# A minibinder for an archaeal tyrosine recombinase domain

A histidine sits at the heart of this site, on a target helix that also carries an arginine and an alanine, with leucines close by. The target is an archaeal protein containing a tyrosine recombinase domain, and the binder is a 69-residue minibinder with two helices joined by a loop.

Target: MKIPITITEQEFKDIIKGTKKLKLKAAFMLGFYQAMRVSEVINLEKEDVNTLTGFIHIKQSKGKKDRMIPLMPELKYYVRYLPINISRQGLWKSIRTKAKKILGKDIHFHSLRHSGASFYLNDREIDLKFIQDFLGHSRIQTTEIYTHVNPTQLKKAFENAKT

Starting binder: MSESEEIRRLRARLRPLQRRLSQIGLDLGFARSGDVDYDPEYIARKEAEYAAVEVVFHAVRAELEAAEQ

Modelled complex:
Amino acid sequence: MKIPITITEQEFKDIIKGTKKLKLKAAFMLGFYQAMRVSEVINLEKEDVNTLTGFIHIKQSKGKKDRMIPLMPELKYYVRYLPINISRQGLWKSIRTKAKKILGKDIHFHSLRHSGASFYLNDREIDLKFIQDFLGHSRIQTTEIYTHVNPTQLKKAFENAKT
Amino acid sequence: MSESEEIRRLRARLRPLQRRLSQIGLDLGFARSGDVDYDPEYIARKEAEYAAVEVVFHAVRAELEAAEQ
Repeated sequence: MKIPITITEQEFKDIIKGTKKLKLKAAFMLGFYQAMRVSEVINLEKEDVNTLTGFIHIKQSKGKKDRMIPLMPELKYYVRYLPINISRQGLWKSIRTKAKKILGKDIHFHSLRHSGASFYLNDREIDLKFIQDFLGHSRIQTTEIYTHVNPTQLKKAFENAKT
Repeated sequence: MSESEEIRRLRARLRPLQRRLSQIGLDLGFARSGDVDYDPEYIARKEAEYAAVEVVFHAVRAELEAAEQ
């Protein structure tokens, strides 16, 4: 990907309005509001989501660590459509087709993840350290006092964010 | 300019610099994650911008620390 293309929350909402299939809509919602990788979305099952505690357990493949992230309010209804049961290629084709038709933009499923993270940073004003933990990224900032964030602190940061 | 006004001015200058560093840090986090391949020219541009903004941020922060003593 030479230069990443991101979309706004309003542009994302326009894509969602133009998406009729509920499983496909749920997958896009996971990509943007949960900022999940396409592989993480495909592997997500109902038992990985605890609607009572408000957490998602994101399972990883060999060599990567699992993470616990807050279940965002926008996803509450869509948990019922898990598992997504749509292939990686199907999701890639669908987001490219929808975004080109509705926005005139050529974006990938990864673009939803980047755009969601940018939305939380800029519009919700969540501190970068919480967003990096939400994403499962290694820290690249060298602020010397980075403490690792536990799942409860992460949930509070996203709950207390600007609306 | 009073000391209180100078401190407020310096803090107002730091806030947008911090936001810019955070945005560039996020962009570099994606570029370095290994999930997708990013154009090396894009990465180099982001790294250069981060370094430039960081110099200004630290200069303003040092001025603020001096004013607060």

All structures and outcomes here are computed predictions, not laboratory measurements. Each design makes swaps in the current lead, initially the starting binder, and is compared with it.

## The first helix and the target's helical face

We begin with L28Q and F30S. Binder L28 has no steady contact, while F30 lies against target H110, R113, H114, A117, L135 and H137. Our model suggests that the pair severely hinders recognition of the target. No reliable pose emerges, probably because serine cannot fill the ring's space.

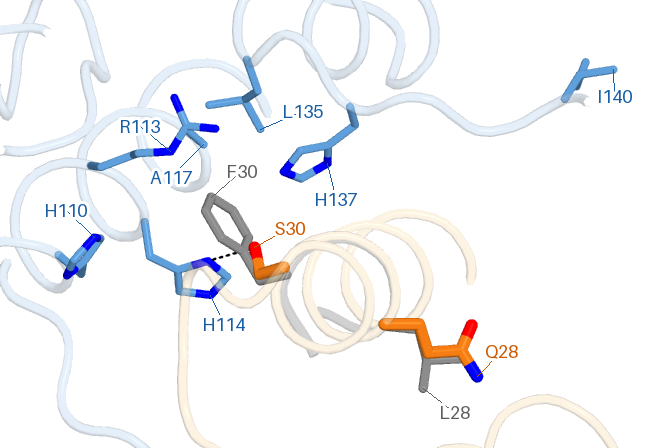
L28Q and F30S near target H114, L135 and H137, with old side chains gray, new ones orange and target residues blue. In every panel, a dashed line is a polar contact in that particular model; only those that persist from model to model count as bonds in the text.

Next come L26F, F30A, R32Q and D39Y. Binder L26 rests on target A117, L121 and L128, R32 has no steady partner, and D39 meets target M1 and K2. The predicted binding verdict: greatly worsened. The pose is again uncertain, and loss of the F30 ring is a shared suspect.

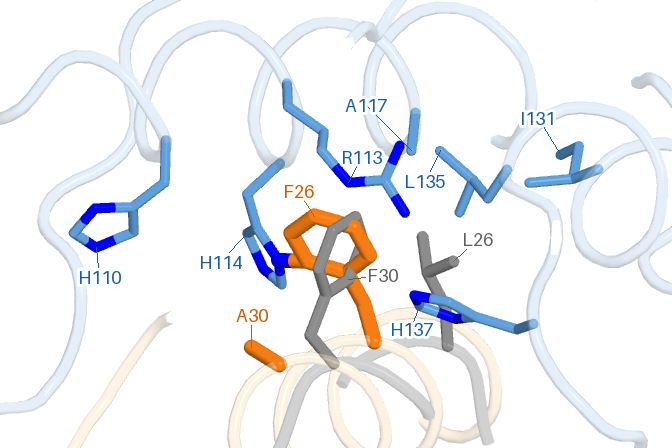
L26F and F30A near target H114, A117 and L135.

D27H replaces a hydrogen-bond partner of target H114, and R32I accompanies it. This binder is predicted to underperform the current lead. Binder H27 only grazes target I3 and H114, and I32 brushes target I140. Losing the hydrogen bond may explain the decline.

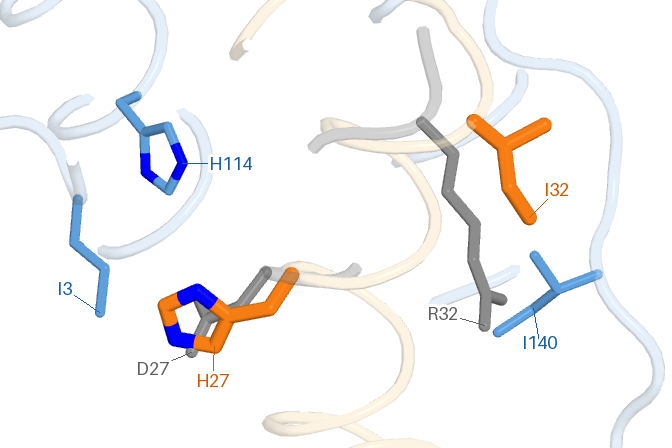
D27H and R32I with target I3, H114 and I140.

L26D changes the leucine on the target's hydrophobic patch, alongside V36S, D37N and D39N. These loop positions rest on target H110 (V36) or pair backbones with target M1 (D37, D39). In the model, the set seems to strongly disfavor complex formation. No dependable pose is found, plausibly because burying a carboxylate among leucines is costly.

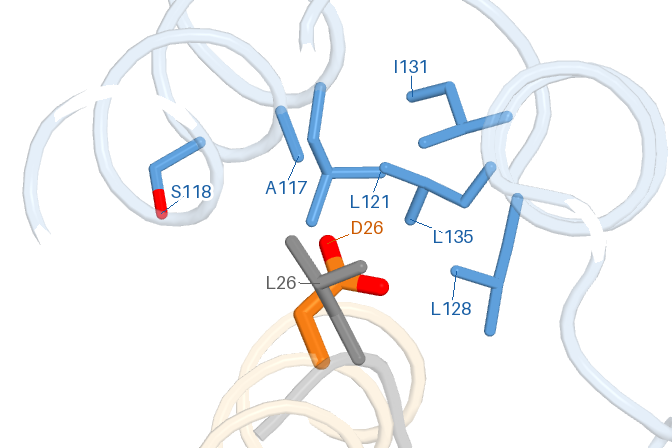
L26D laid onto the earlier pose, near target A117, L121 and L128.

## The rim and the connecting loop

Binder R19 forms a salt bridge with target E125, and Y50 lies on target Q141. When R19K and Y50F are introduced, predicted binding holds steady. Lysine keeps the bridge, and F50 touches target Q141, T142 and T143. The positive charge survives and the hydroxyl seems dispensable, but the lead stays.

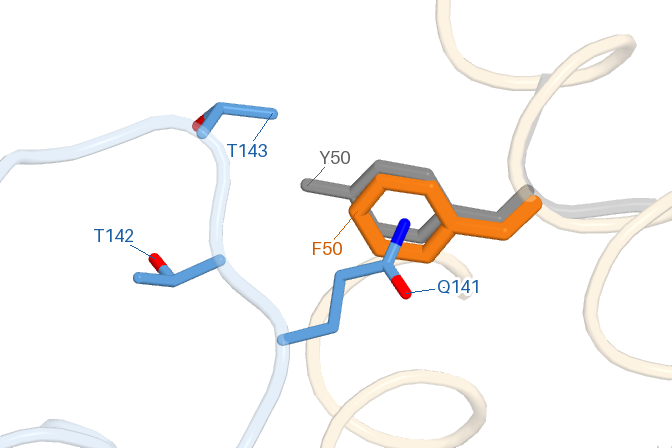
Y50F with target Q141, T142 and T143.

R19K returns with G25N, R32E and Y38W. Binder G25 skims target I140 and Q141, while Y38 rests on target P4 and hydrogen-bonds to H110. In this variant, the predicted hold on the target is about the same. Binder N25 and E32 engage target R139, and W38 covers target P4 and H114. Losses elsewhere, including binder Y50's packing, may offset these gains.

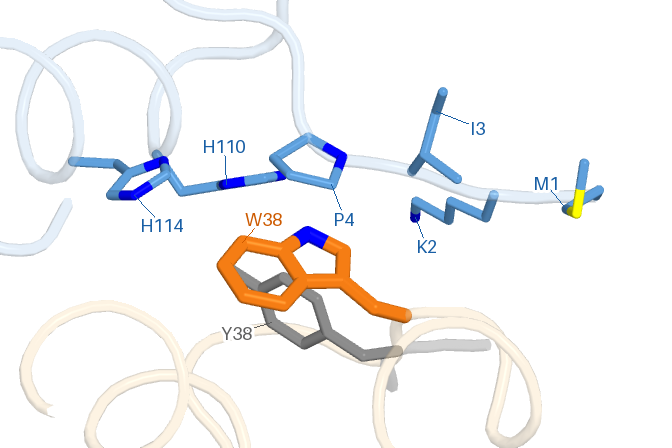
Y38W near target P4, H110 and H114.

L26A, V36Y, D37E and D39S revisit the leucine and the loop positions facing target H110, M1 and K2. Our model suggests that they badly hinder recognition. Binder Y36 reaches target H108 and H110, but A26 hardly meets target L121 and L128, and both backbone bonds to M1 vanish. An underfilled patch and a loosened loop are both plausible causes.

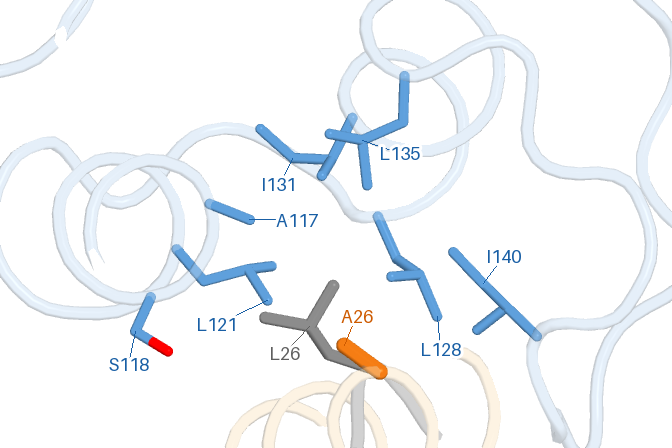
L26A near target A117, L121 and L128.

Now consider S22D and D35E. Binder S22 touches target L121, and D35 forms a salt bridge with target R37. The predicted verdict: improved, so both swaps enter the current lead. Binder D22 touches target L121 and L128, while E35 bridges target R37 and R113 and hydrogen-bonds to H110. Glutamate's extra carbon probably brings both arginines within reach, though neither swap is tested alone.

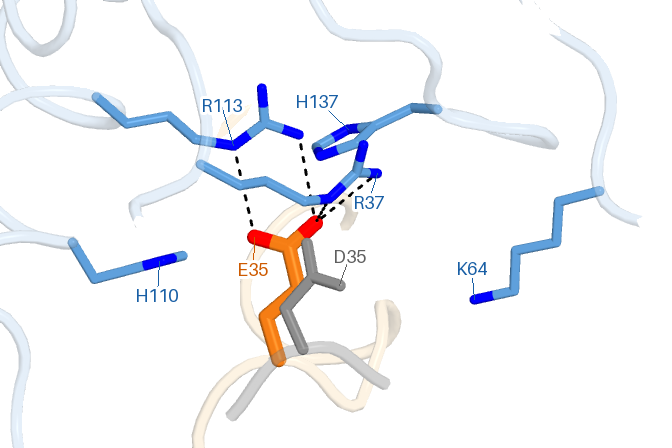
D35E near target R37, H110 and R113.

## Around the target's loops

In this lead, binder R32 hydrogen-bonds to target Q141, and E65 has no steady contact. The binder with R32E and E65R is predicted to fall short of the lead. E32 gains a salt bridge with target R139, and R65 stays unengaged. The contacts do not clearly explain the decline.

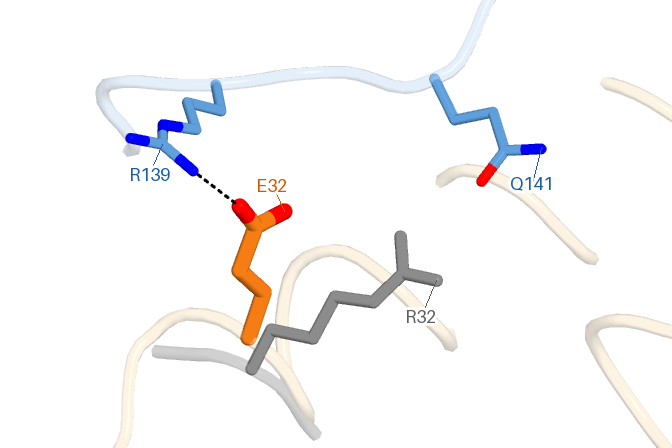
R32E with target R139 and Q141.

G25N alters the glycine skimming target I140 and Q141, and V53L a position with no steady partner. Relative to the lead, they seem to leave predicted complex formation unaffected and are not kept. Binder N25 merely brushes target L128 and L53 finds no partner, so there is probably little to gain.

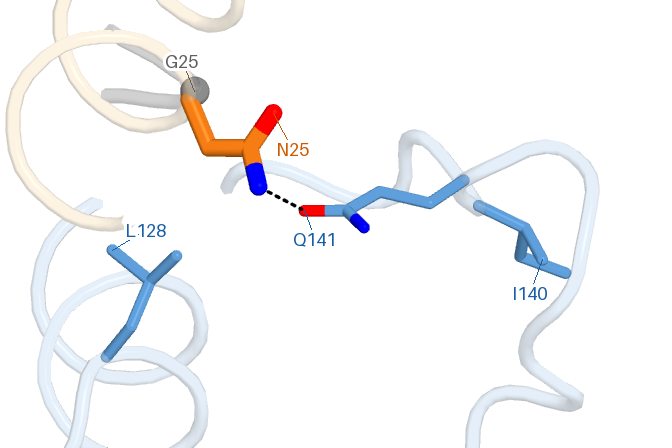
G25N with target L128, I140 and Q141.

The next design combines L21P, R32K, D39L and Y50F. Binder L21 grazes target T143, R32 and Y50 meet target Q141, and D39 pairs backbones with target K2. When these swaps are introduced, predicted binding declines sharply. L39 keeps that pairing, P21 and F50 pack against the target, and K32 loses its hydrogen bond. Proline lacks a backbone NH and may disrupt the first helix, a cost that contacts would not reveal.

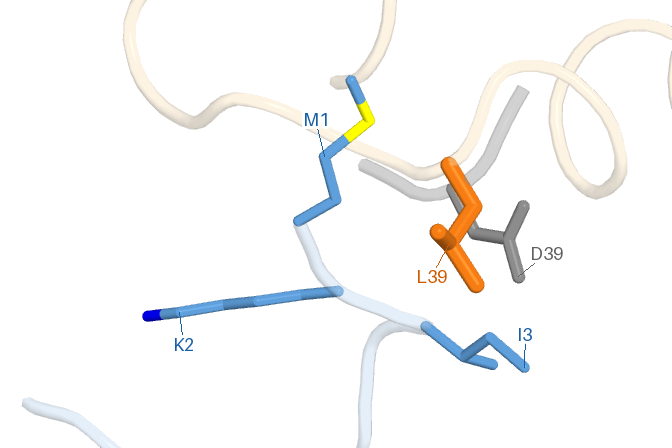
D39L with target M1, K2 and I3.

D27A changes the partner of target H114, and S33Q a serine grazing target H137. In this variant, the modelled hold is weaker. Binder Q33 settles against H137, but A27 has no steady contact, and binder R19 loses its salt bridge. As with D27H, the missing bond to H114 is a likely contributor.

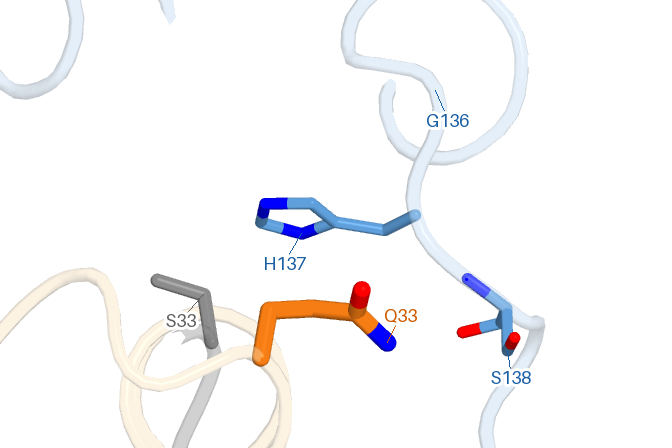
S33Q with target G136, H137 and S138.

## The loop and its flanking helices

R32E, Y38W, Y50F and H58A now come together. Binder R32 and Y50 meet target Q141, Y38 meets target P4 and H110, and H58 brushes target T143. Our model suggests that the set enhances recognition, and all four join the lead. The pose shifts: W38 spreads over target I3, P4 and H114, F50 moves to target T142, and binder D37 bridges to target K2. E32 and A58 make little or no contact. The broad indole may help, but it brought no net gain in its earlier combination, so context probably matters.

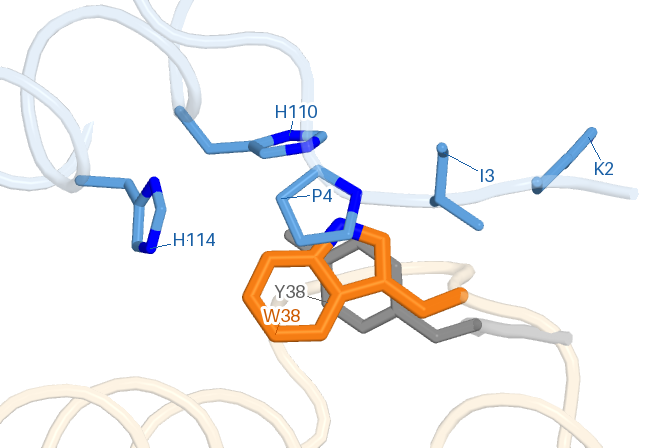
Y38W near target I3, P4 and H114.

Next are E35R, D39E, F50T and R61H. Binder E35 bridges target R37 and R113, D39 holds target M1 and K2, F50 rests on target T142, and R61 has no steady partner. The predicted verdict: much worsened. No credible pose results, perhaps because the new arginine is repelled by the target's two.

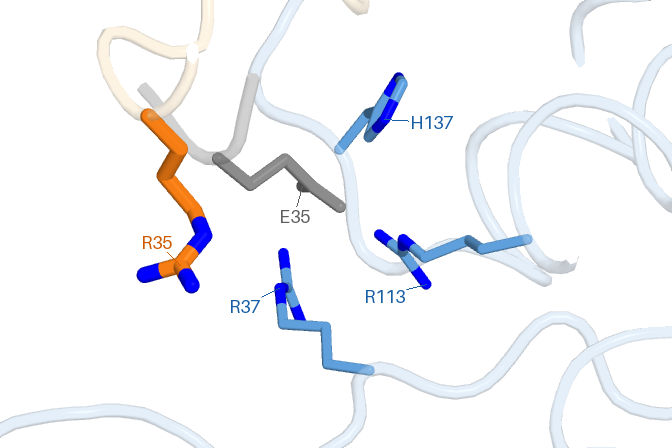
E35R with target R37, R113 and H137.

E35D and W38Y restore the starting residues at the arginine pair and the target's I3, P4 and H114 surface. This binder is predicted to trail the lead by far. The pose moves, D35 bridges only target R37, and Y38 returns to target P4 and H110. At least one of the larger side chains evidently matters here, possibly both.

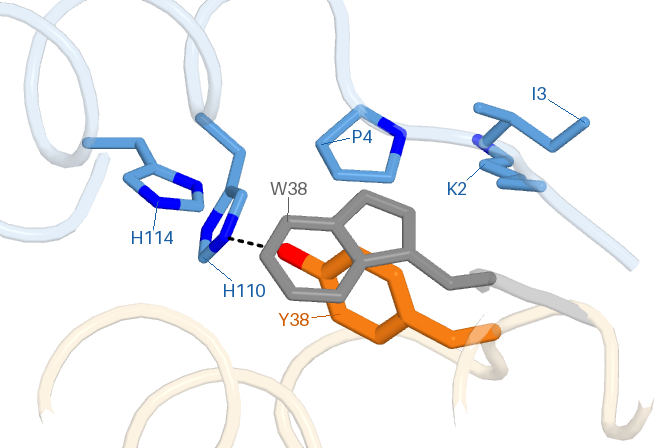
W38Y near target I3, P4 and H114.

Another design carries R19Y, F30I, E32N and E41M. Binder R19 bridges target E125, F30 nestles among target R113, H114, A117, L135 and H137, and E32 and E41 only skim the target. In the model, these swaps seem to strongly disfavor complex formation. The pose shifts, Y19 loses the bridge, and I30 no longer packs against R113 or A117, while N32 and M41 offer little. Branched isoleucine probably substitutes poorly for a flat ring.

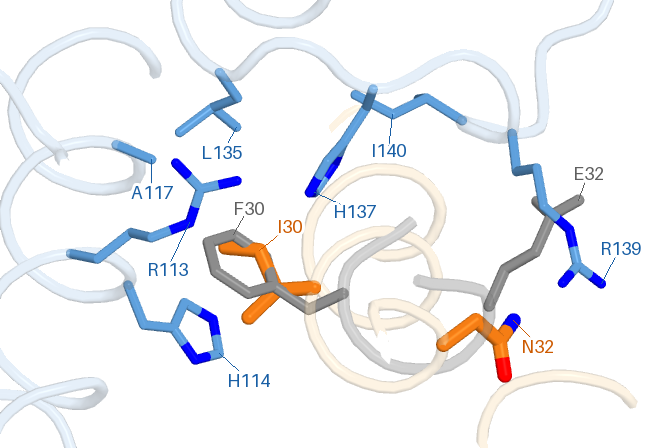
F30I and E32N near target H114, L135, H137 and R139.

## What the target wants

The best design overall carries S22D, R32E, D35E, Y38W, Y50F and H58A. Its interface is confidently modelled, and it is predicted to bind better than the start.

Final binder: MSESEEIRRLRARLRPLQRRLDQIGLDLGFAESGEVDWDPEYIARKEAEFAAVEVVFAAVRAELEAAEQ

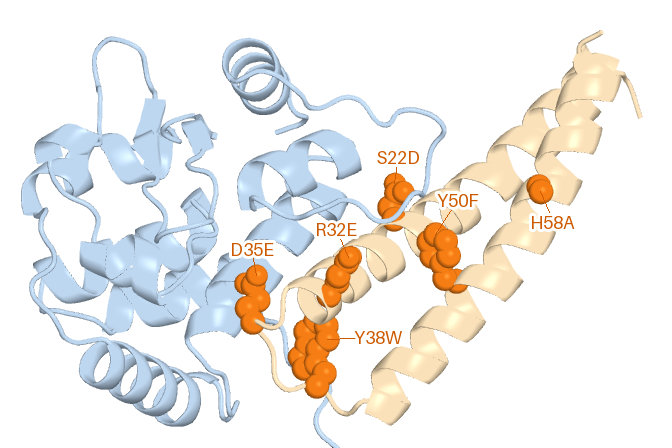
The final complex, target pale blue and binder pale orange, with changed side chains as orange spheres.

Since swaps always come in groups, individual roles are inferences. The predictions favor a hydrophobic center of binder L26 on target A117, L121 and L128, and F30 between target H114, L135 and H137. Around it, they favor D27 bonding to target H114 and arginine or lysine at binder 19 facing target E125.

In the loop, they favor E35 reaching target R37 and R113, together with W38 over target I3, P4 and H114, and aspartates at binder 37 and 39 holding the target's N-terminus. Binder 25 and 53 look tolerant, and 50 accepts either tyrosine or phenylalanine. The predictions argue against shrinking or charging L26, removing the F30 ring, replacing D27, reversing the charge of E35 or putting proline in the first helix.